# A nanobody against a YjgF-like protein, mutation by mutation

The starting design is a nanobody modelled against a loop-rich face of its target, a YjgF-like protein from Saccharomycetales. All structures and binding changes described here are computed, with no measurement to confirm them.

Target sequence: MSNTIEKLSWGSIGKSEHPLLAPAYSFENLVYTSGSIGANEDGTFPPTAAAQAENAIKGLQKVLQAAGSDLDMVLKVLLFVNKSEDAAAVNAVYKKYFPSMPGRSCILVGFPNPEILVELECVAVKKSKAKL

Starting nanobody, numbered sequentially: QVQLVESGGGLVRTGGSLRLSCAASGSTSSILRAKWYRQAPGLQREWIATINKFIENYYASSVEGRFTGSRENEETVYLYLNNLEPEDTAVYYCEVYFLDGKPTYWGQGTQVTVSS

Here is the predicted structure of the unmutated complex.
Amino acid sequence: MSNTIEKLSWGSIGKSEHPLLAPAYSFENLVYTSGSIGANEDGTFPPTAAAQAENAIKGLQKVLQAAGSDLDMVLKVLLFVNKSEDAAAVNAVYKKYFPSMPGRSCILVGFPNPEILVELECVAVKKSKAKL
Amino acid sequence: QVQLVESGGGLVRTGGSLRLSCAASGSTSSILRAKWYRQAPGLQREWIATINKFIENYYASSVEGRFTGSRENEETVYLYLNNLEPEDTAVYYCEVYFLDGKPTYWGQGTQVTVSS
């Protein structure tokens, strides 16, 4: 049995390569993603944590789908929020996308870019080809 | 007083390359984000790239894969324009946002002309 790690390329999600990180790596049927932030398509940030959470989760889904997974196959989420008062709004958005209720930590953090209010990353399982 | 200068434009043949520069002088803070726009005659200004200090760069679909941005230092960013086409002919501007939250600044622009 192969123990090969597999890097997801930025090209697989229509983006130029990043010099420091990949959008995800896979090992066997597990997918490990980089953090997803809530930037708009032009690299600016919506002013609310809820809007950033929406963007961040949709970006995460795109990475998962390119890796042969999806949001319903997520096992574990690390959710980072800048301000405690934003947690309820972020959770309301989160609930729409994670009905499977994966394991989760939600942590208050500072970000180097002061416009960032939300970031998340996850571990997921690839979808089985037998289900096709 | 912060002054923002775009440079590096010029005349180049189809398929050629240029390196544009966006330099902020007089600032005591680093560039957090540099947004590149272009404006062809008679058209509205079009966003094309965002070069960031801490996160990945973003590109409009019209230039993705051909244009690449980088940071030279805390006060200067570059935009590399590769595989240029006549449709890329425009004045290129950058808008700079600083880490300390100062107002954004625009330069005077630099002309790029791509001949067939």

The nanobody's Arg33 and Lys35 in CDR1 and Glu56 in CDR2 form salt bridges with the target's Glu115, Asp42 and Lys15, respectively. Its Trp47, Thr50 and Tyr58 gather around target Asp42, while its Leu32 and Phe54 lie along the target's Pro112–Pro114 loop.

Every mutation is in the nanobody. Each mutant is built on and compared with the reference, the best design so far, which is initially the starting design.

## 1. What does p.Lys35Thr + p.Thr50Asn + p.Phe54Asn do?

The mutant comes out far behind in the prediction, with no reliable binding arrangement. In the reference, Lys35 and Thr50 engage target Asp42 through its charge and backbone, while Phe54 covers target Pro112 and Asn113. Any of these changes could be responsible.

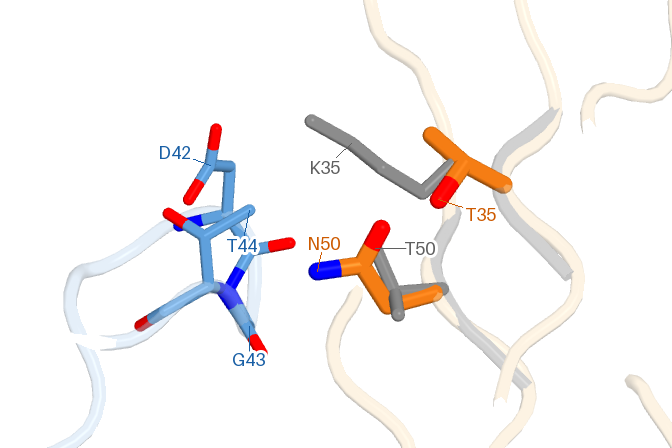
p.Thr50Asn + p.Lys35Thr laid onto the reference pose by target Asp42, Gly43 and Thr44, with old side chains gray, new ones orange and target residues blue. In every panel, a dashed line is a polar contact in that particular model; the text follows the consensus of the predictions, so the two can differ.

## 2. How does p.Leu32Tyr + p.Thr50Gln + p.Ile55Tyr fare?

Predicted affinity decreases sharply. Larger side chains replace Leu32 at target Asn113 and Pro114, Thr50 at target Asp42 and Gly43, and Ile55 at target Ile37 and Phe45. Crowding is plausible, but the model is too uncertain to locate it.

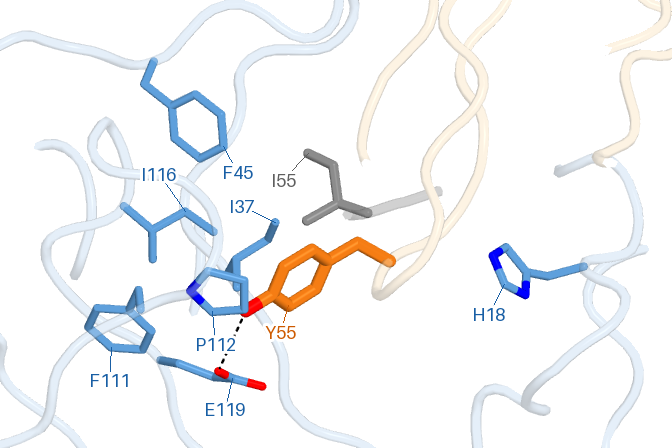
p.Ile55Tyr near target His18, Ile37 and Phe45.

## 3. Does p.Lys102Asp make a difference?

Predicted affinity is essentially unchanged. Neither side chain keeps hold of the target from this CDR3 position, which probably explains why reversing the charge matters so little.

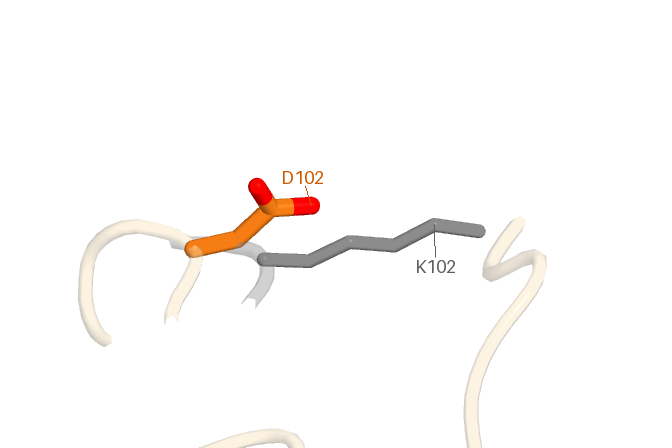
p.Lys102Asp, with no target residue close enough to draw.

## 4. What follows from p.Glu56Tyr?

The mutant comes out level in the prediction and is not kept. Glu56's salt bridge to target Lys15 gives way to a ring resting against target Trp10 and His18, apparently an even trade.

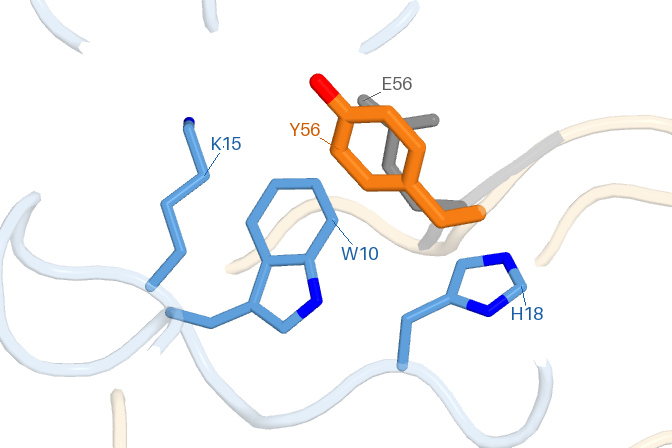
p.Glu56Tyr with target Trp10, Lys15 and His18.

## 5. What about p.Leu32Val + p.Ile55Leu + p.Leu99His?

Binding is predicted to be much weaker, and the complex is poorly defined. Leu32 and Ile55 supply hydrophobic contacts in the reference, while CDR3's Leu99 only grazes target Pro112 and Pro114. Their contributions cannot be separated here.

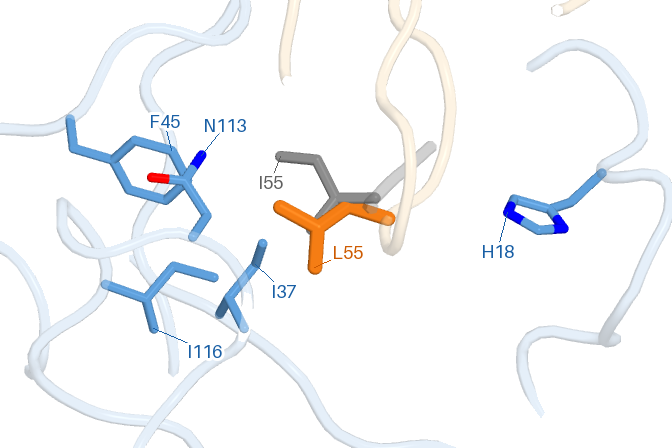
p.Ile55Leu near target His18, Ile37 and Phe45.

## 6. What is the effect of p.Thr50Tyr?

This mutant falls far behind in the prediction and has no dependable placement. Thr50 hydrogen-bonds to the backbone of target Asp42 and sits against Gly43. So close to the target's main chain, a ring probably has no room.

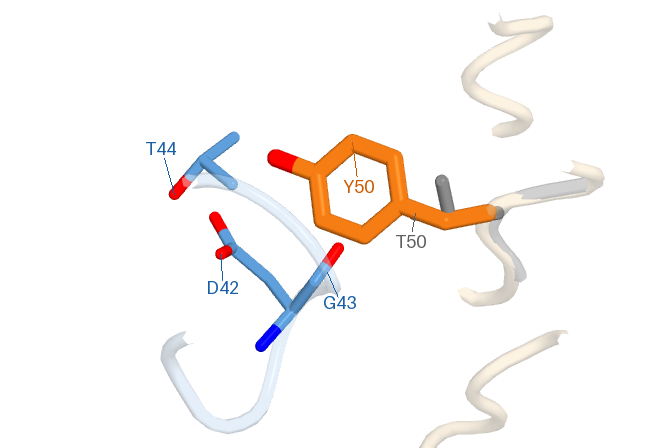
p.Thr50Tyr laid onto the reference pose beside target Asp42, Gly43 and Thr44.

## 7. How does p.Ile55Leu do alone?

It is predicted to bind more weakly, and its position becomes uncertain. Leucine is as hydrophobic as isoleucine but branches farther from the backbone, so shape seems to matter where Ile55 meets target Ile37 and Phe45.

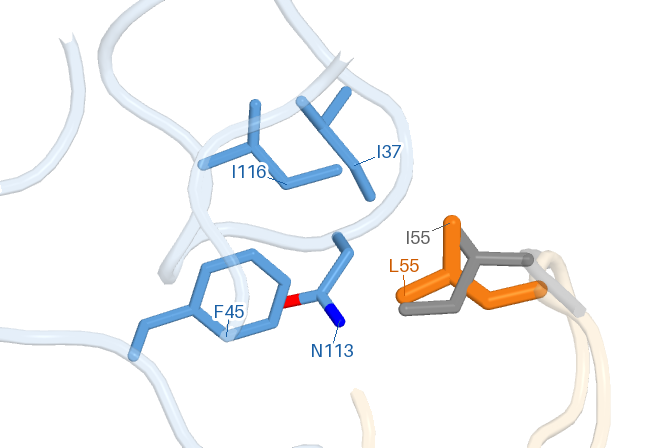
p.Ile55Leu with target Ile37, Phe45, Asn113 and Ile116.

## 8. And the reverse exchange, p.Leu32Ile?

Predicted affinity decreases. Leu32 lies against target Asn113 and Pro114, and a branch next to the backbone may fit poorly there, although the mutant yields no trustworthy model to check.

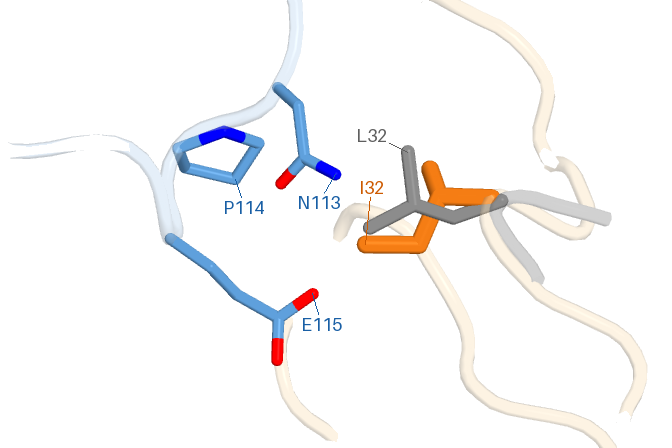
p.Leu32Ile beside target Asn113, Pro114 and Glu115.

## 9. What happens with p.Tyr97Arg?

The mutant is predicted to bind more tightly and becomes the reference. Tyr97 in CDR3 has no lasting contact with the target, whereas arginine forms a salt bridge with target Glu115. Its reach and positive charge likely account for the gain.

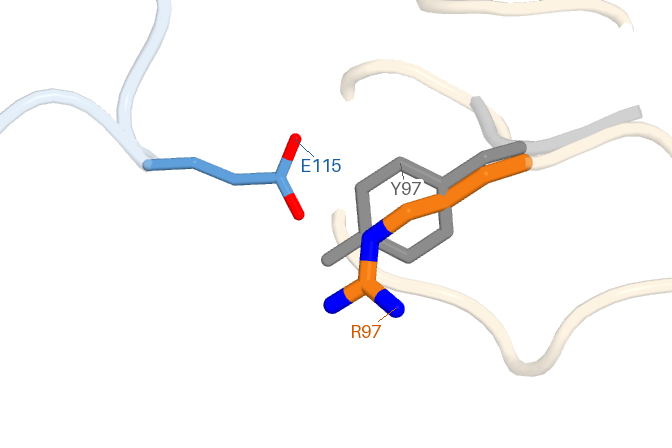
p.Tyr97Arg and target Glu115.

## 10. Where does p.Lys35Leu + p.Tyr58Ser + p.Arg97Val land?

It lands far behind in the prediction, without a credible pose. The mutations remove the charges facing target Asp42 and Glu115, along with the ring covering target Ala39, Asp42 and Gly43. Each loss could contribute.

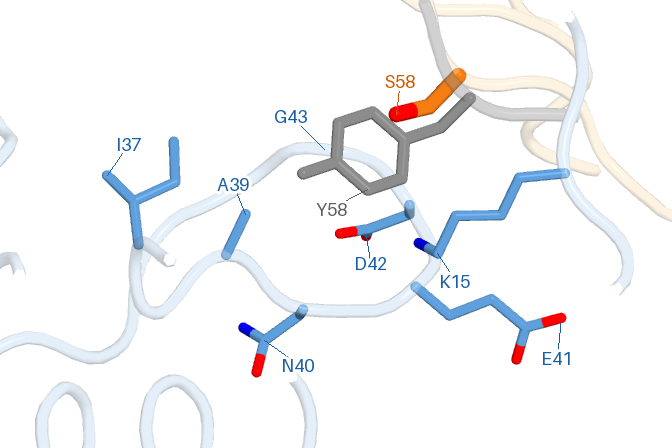
p.Tyr58Ser near target Ala39, Asp42 and Gly43.

## 11. What does p.Arg33Ser bring?

Predicted affinity drops steeply, and no clear complex emerges. Short, neutral serine cannot replace Arg33's salt bridge to target Glu115. Arg97 is still present, so it apparently cannot compensate.

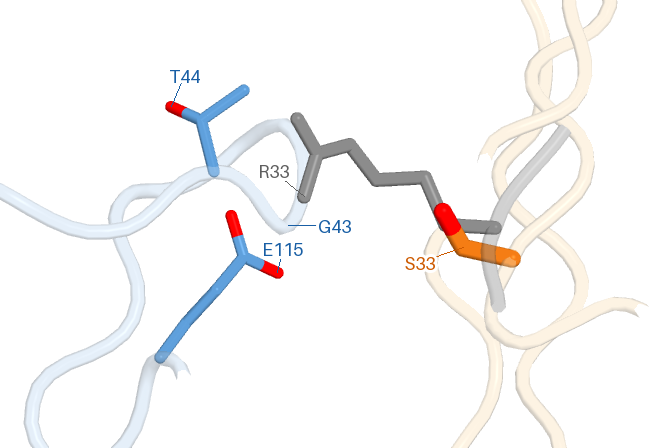
p.Arg33Ser with target Gly43, Thr44 and Glu115.

## 12. How does p.Ile55Met + p.Tyr58Arg + p.Tyr59Phe compare?

It is predicted to bind far more weakly. Besides reshaping Ile55, it replaces Tyr58's ring over target Ala39, Asp42 and Gly43 with a flexible charged chain, and removes the hydroxyl of Tyr59 near target Ser16. With the pose unresolved, no single cause stands out.

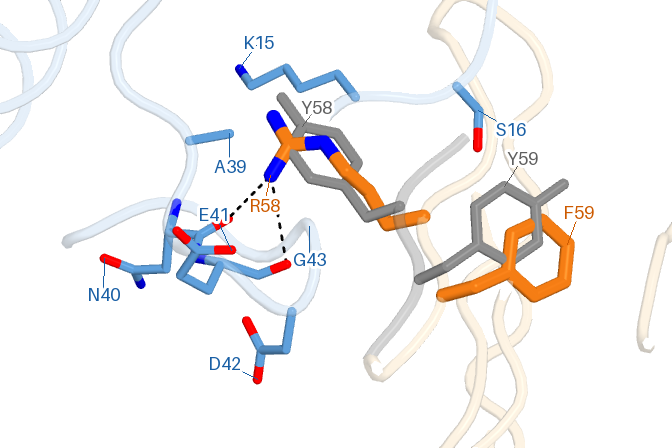
p.Tyr58Arg + p.Tyr59Phe near target Lys15, Ser16, Ala39 and Asp42.

## 13. Does p.Thr104Lys matter?

The prediction hardly moves, and the reference stays. This CDR3 position makes no persistent target contact with either residue, so the added charge seems to find no partner.

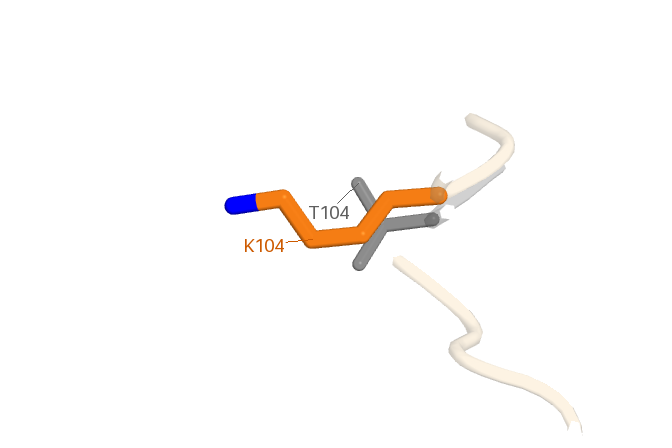
p.Thr104Lys, with no target residue within drawing distance.

## 14. What comes of p.Leu32Met + p.Asn52Thr + p.Glu56Tyr?

Predicted affinity increases greatly, and all three mutations are carried forward. Glu56 touches target His18 in the outgoing reference, whereas Tyr56 nestles among target Trp10, His18, Leu21 and Ile37, a largely aromatic and hydrophobic patch suited to a ring. Met32 meets target Glu115 instead of Asn113 and Pro114, and position 52 stays out of regular contact.

Other contacts shift too. The nanobody's Ile55 leaves target Ile37 and Phe45 and gains a backbone hydrogen bond to target His18. Its Lys35 adds packing against target Asp42, and its Leu99 leaves target Pro114. Tyrosine alone made no difference in mutant 4, before Arg97 was present, so the gain cannot be assigned to one mutation.

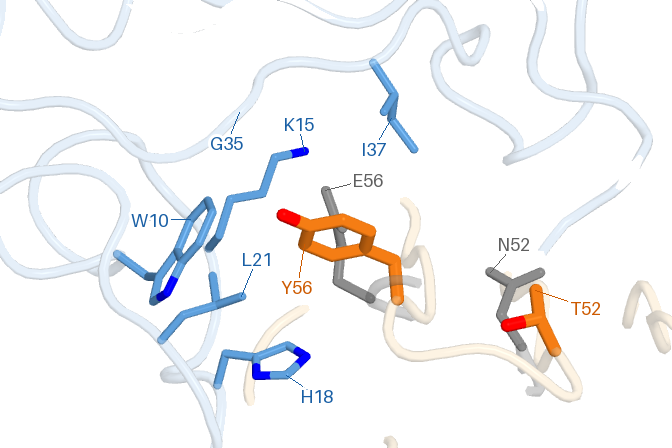
p.Glu56Tyr + p.Asn52Thr with target Trp10, His18, Leu21 and Ile37.

## 15. What is the result of p.Ile55Pro?

The mutant comes out far behind in the prediction. Proline keeps the backbone hydrogen bond to target His18 and touches target Ile37 instead of Leu20. The nanobody's Phe54 loses target Asn113, but other contacts appear, including a hydrogen bond from its Tyr56 to the backbone of target Gly35. These changes do not explain so large a drop, though proline may strain CDR2.

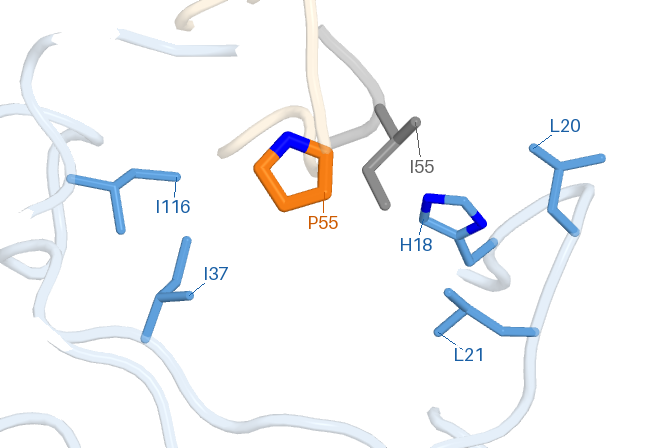
p.Ile55Pro among target His18, Leu20, Leu21 and Ile37.

## 16. How does p.Arg33Lys + p.Phe54Val + p.Tyr59Lys turn out?

Much weaker binding is predicted, with no convincing placement. Position 33 keeps its charge but loses arginine's reach toward target Glu115, and position 54 loses its ring at target Pro112 and Asn113. Tyr59 only brushes target Lys15, where another lysine might be repelled. The effects remain entangled.

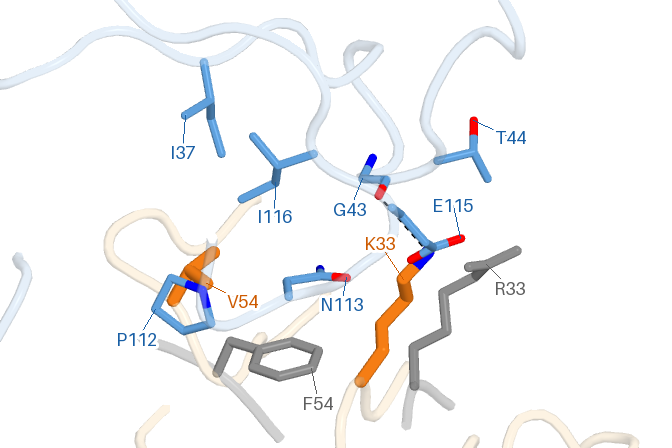
p.Phe54Val + p.Arg33Lys near target Pro112, Asn113 and Glu115.

## 17. What changes with p.Tyr58Phe?

Predicted affinity stays about the same, and the reference keeps its tyrosine. Phenylalanine covers the same target residues, Ala39, Asp42 and Gly43, and the nanobody's Met32 picks up target Pro114. The hydroxyl appears dispensable.

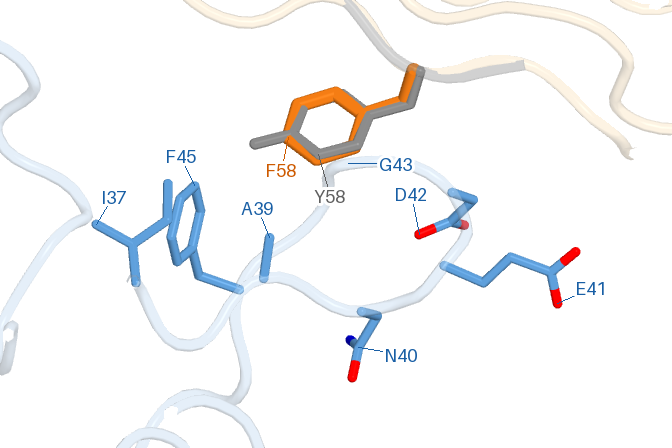
p.Tyr58Phe over target Ala39, Asp42 and Gly43.

## 18. What does p.Phe54Thr do?

Predicted affinity decreases heavily, and the model no longer settles on a binding mode. Small, polar threonine probably cannot replace the broad ring against target Pro112 and Asn113, a reading consistent with the asparagine and valine mutants.

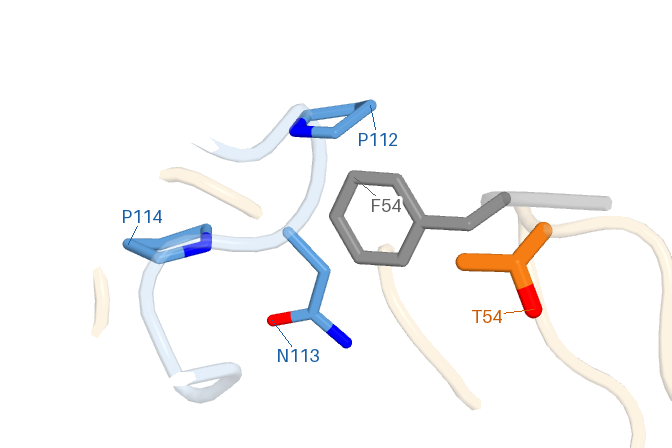
p.Phe54Thr beside target Pro112, Asn113 and Pro114.

## What this target wants from a binder

The best design is mutant 14, which differs from the start by p.Leu32Met + p.Asn52Thr + p.Glu56Tyr + p.Tyr97Arg. It is predicted to bind far more tightly than the start, with moderate confidence in its interface.

Final sequence: QVQLVESGGGLVRTGGSLRLSCAASGSTSSIMRAKWYRQAPGLQREWIATITKFIYNYYASSVEGRFTGSRENEETVYLYLNNLEPEDTAVYYCEVRFLDGKPTYWGQGTQVTVSS

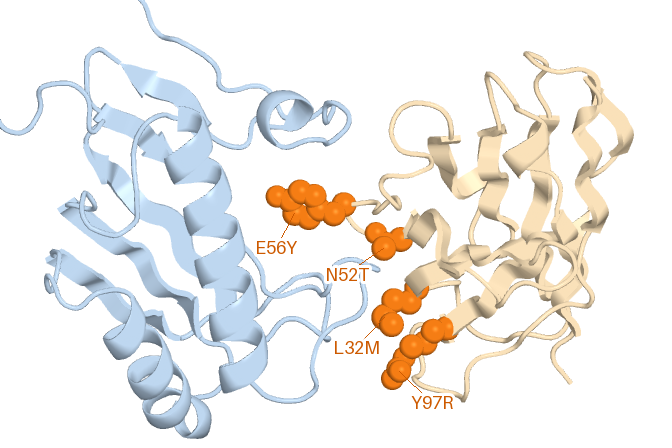
The final complex, with the target pale blue, the nanobody pale orange and side chains that differ from the start as orange spheres.

The predictions favor positive side chains facing the target's acidic residues, especially the nanobody's Arg33 at Glu115. Its Lys35 pairs with Asp42, though it is never changed alone. Arg97 helps when introduced, but its salt bridge is not among the final model's main contacts.

They also favor rings in CDR2: Phe54 against target Pro112 and Asn113, and tyrosine or phenylalanine at 58 over target Ala39, Asp42 and Gly43. Tyr56 at the target's Trp10 patch and Met32 at its Glu115 are supported only in combination, together with Thr52. Small, polar Thr50 suits the target's Asp42 backbone, and isoleucine is preferred at 55. The untested framework residues Trp47 and Glu64 complete the interface, at target Glu41–Asp42 and Lys15–Ser16 respectively.

The predictions argue against bulk at nanobody position 50, small residues at 33 or 54, leucine or proline at 55, and isoleucine at 32. Changing charge away from the interface, at 102 or 104, offers no predicted benefit.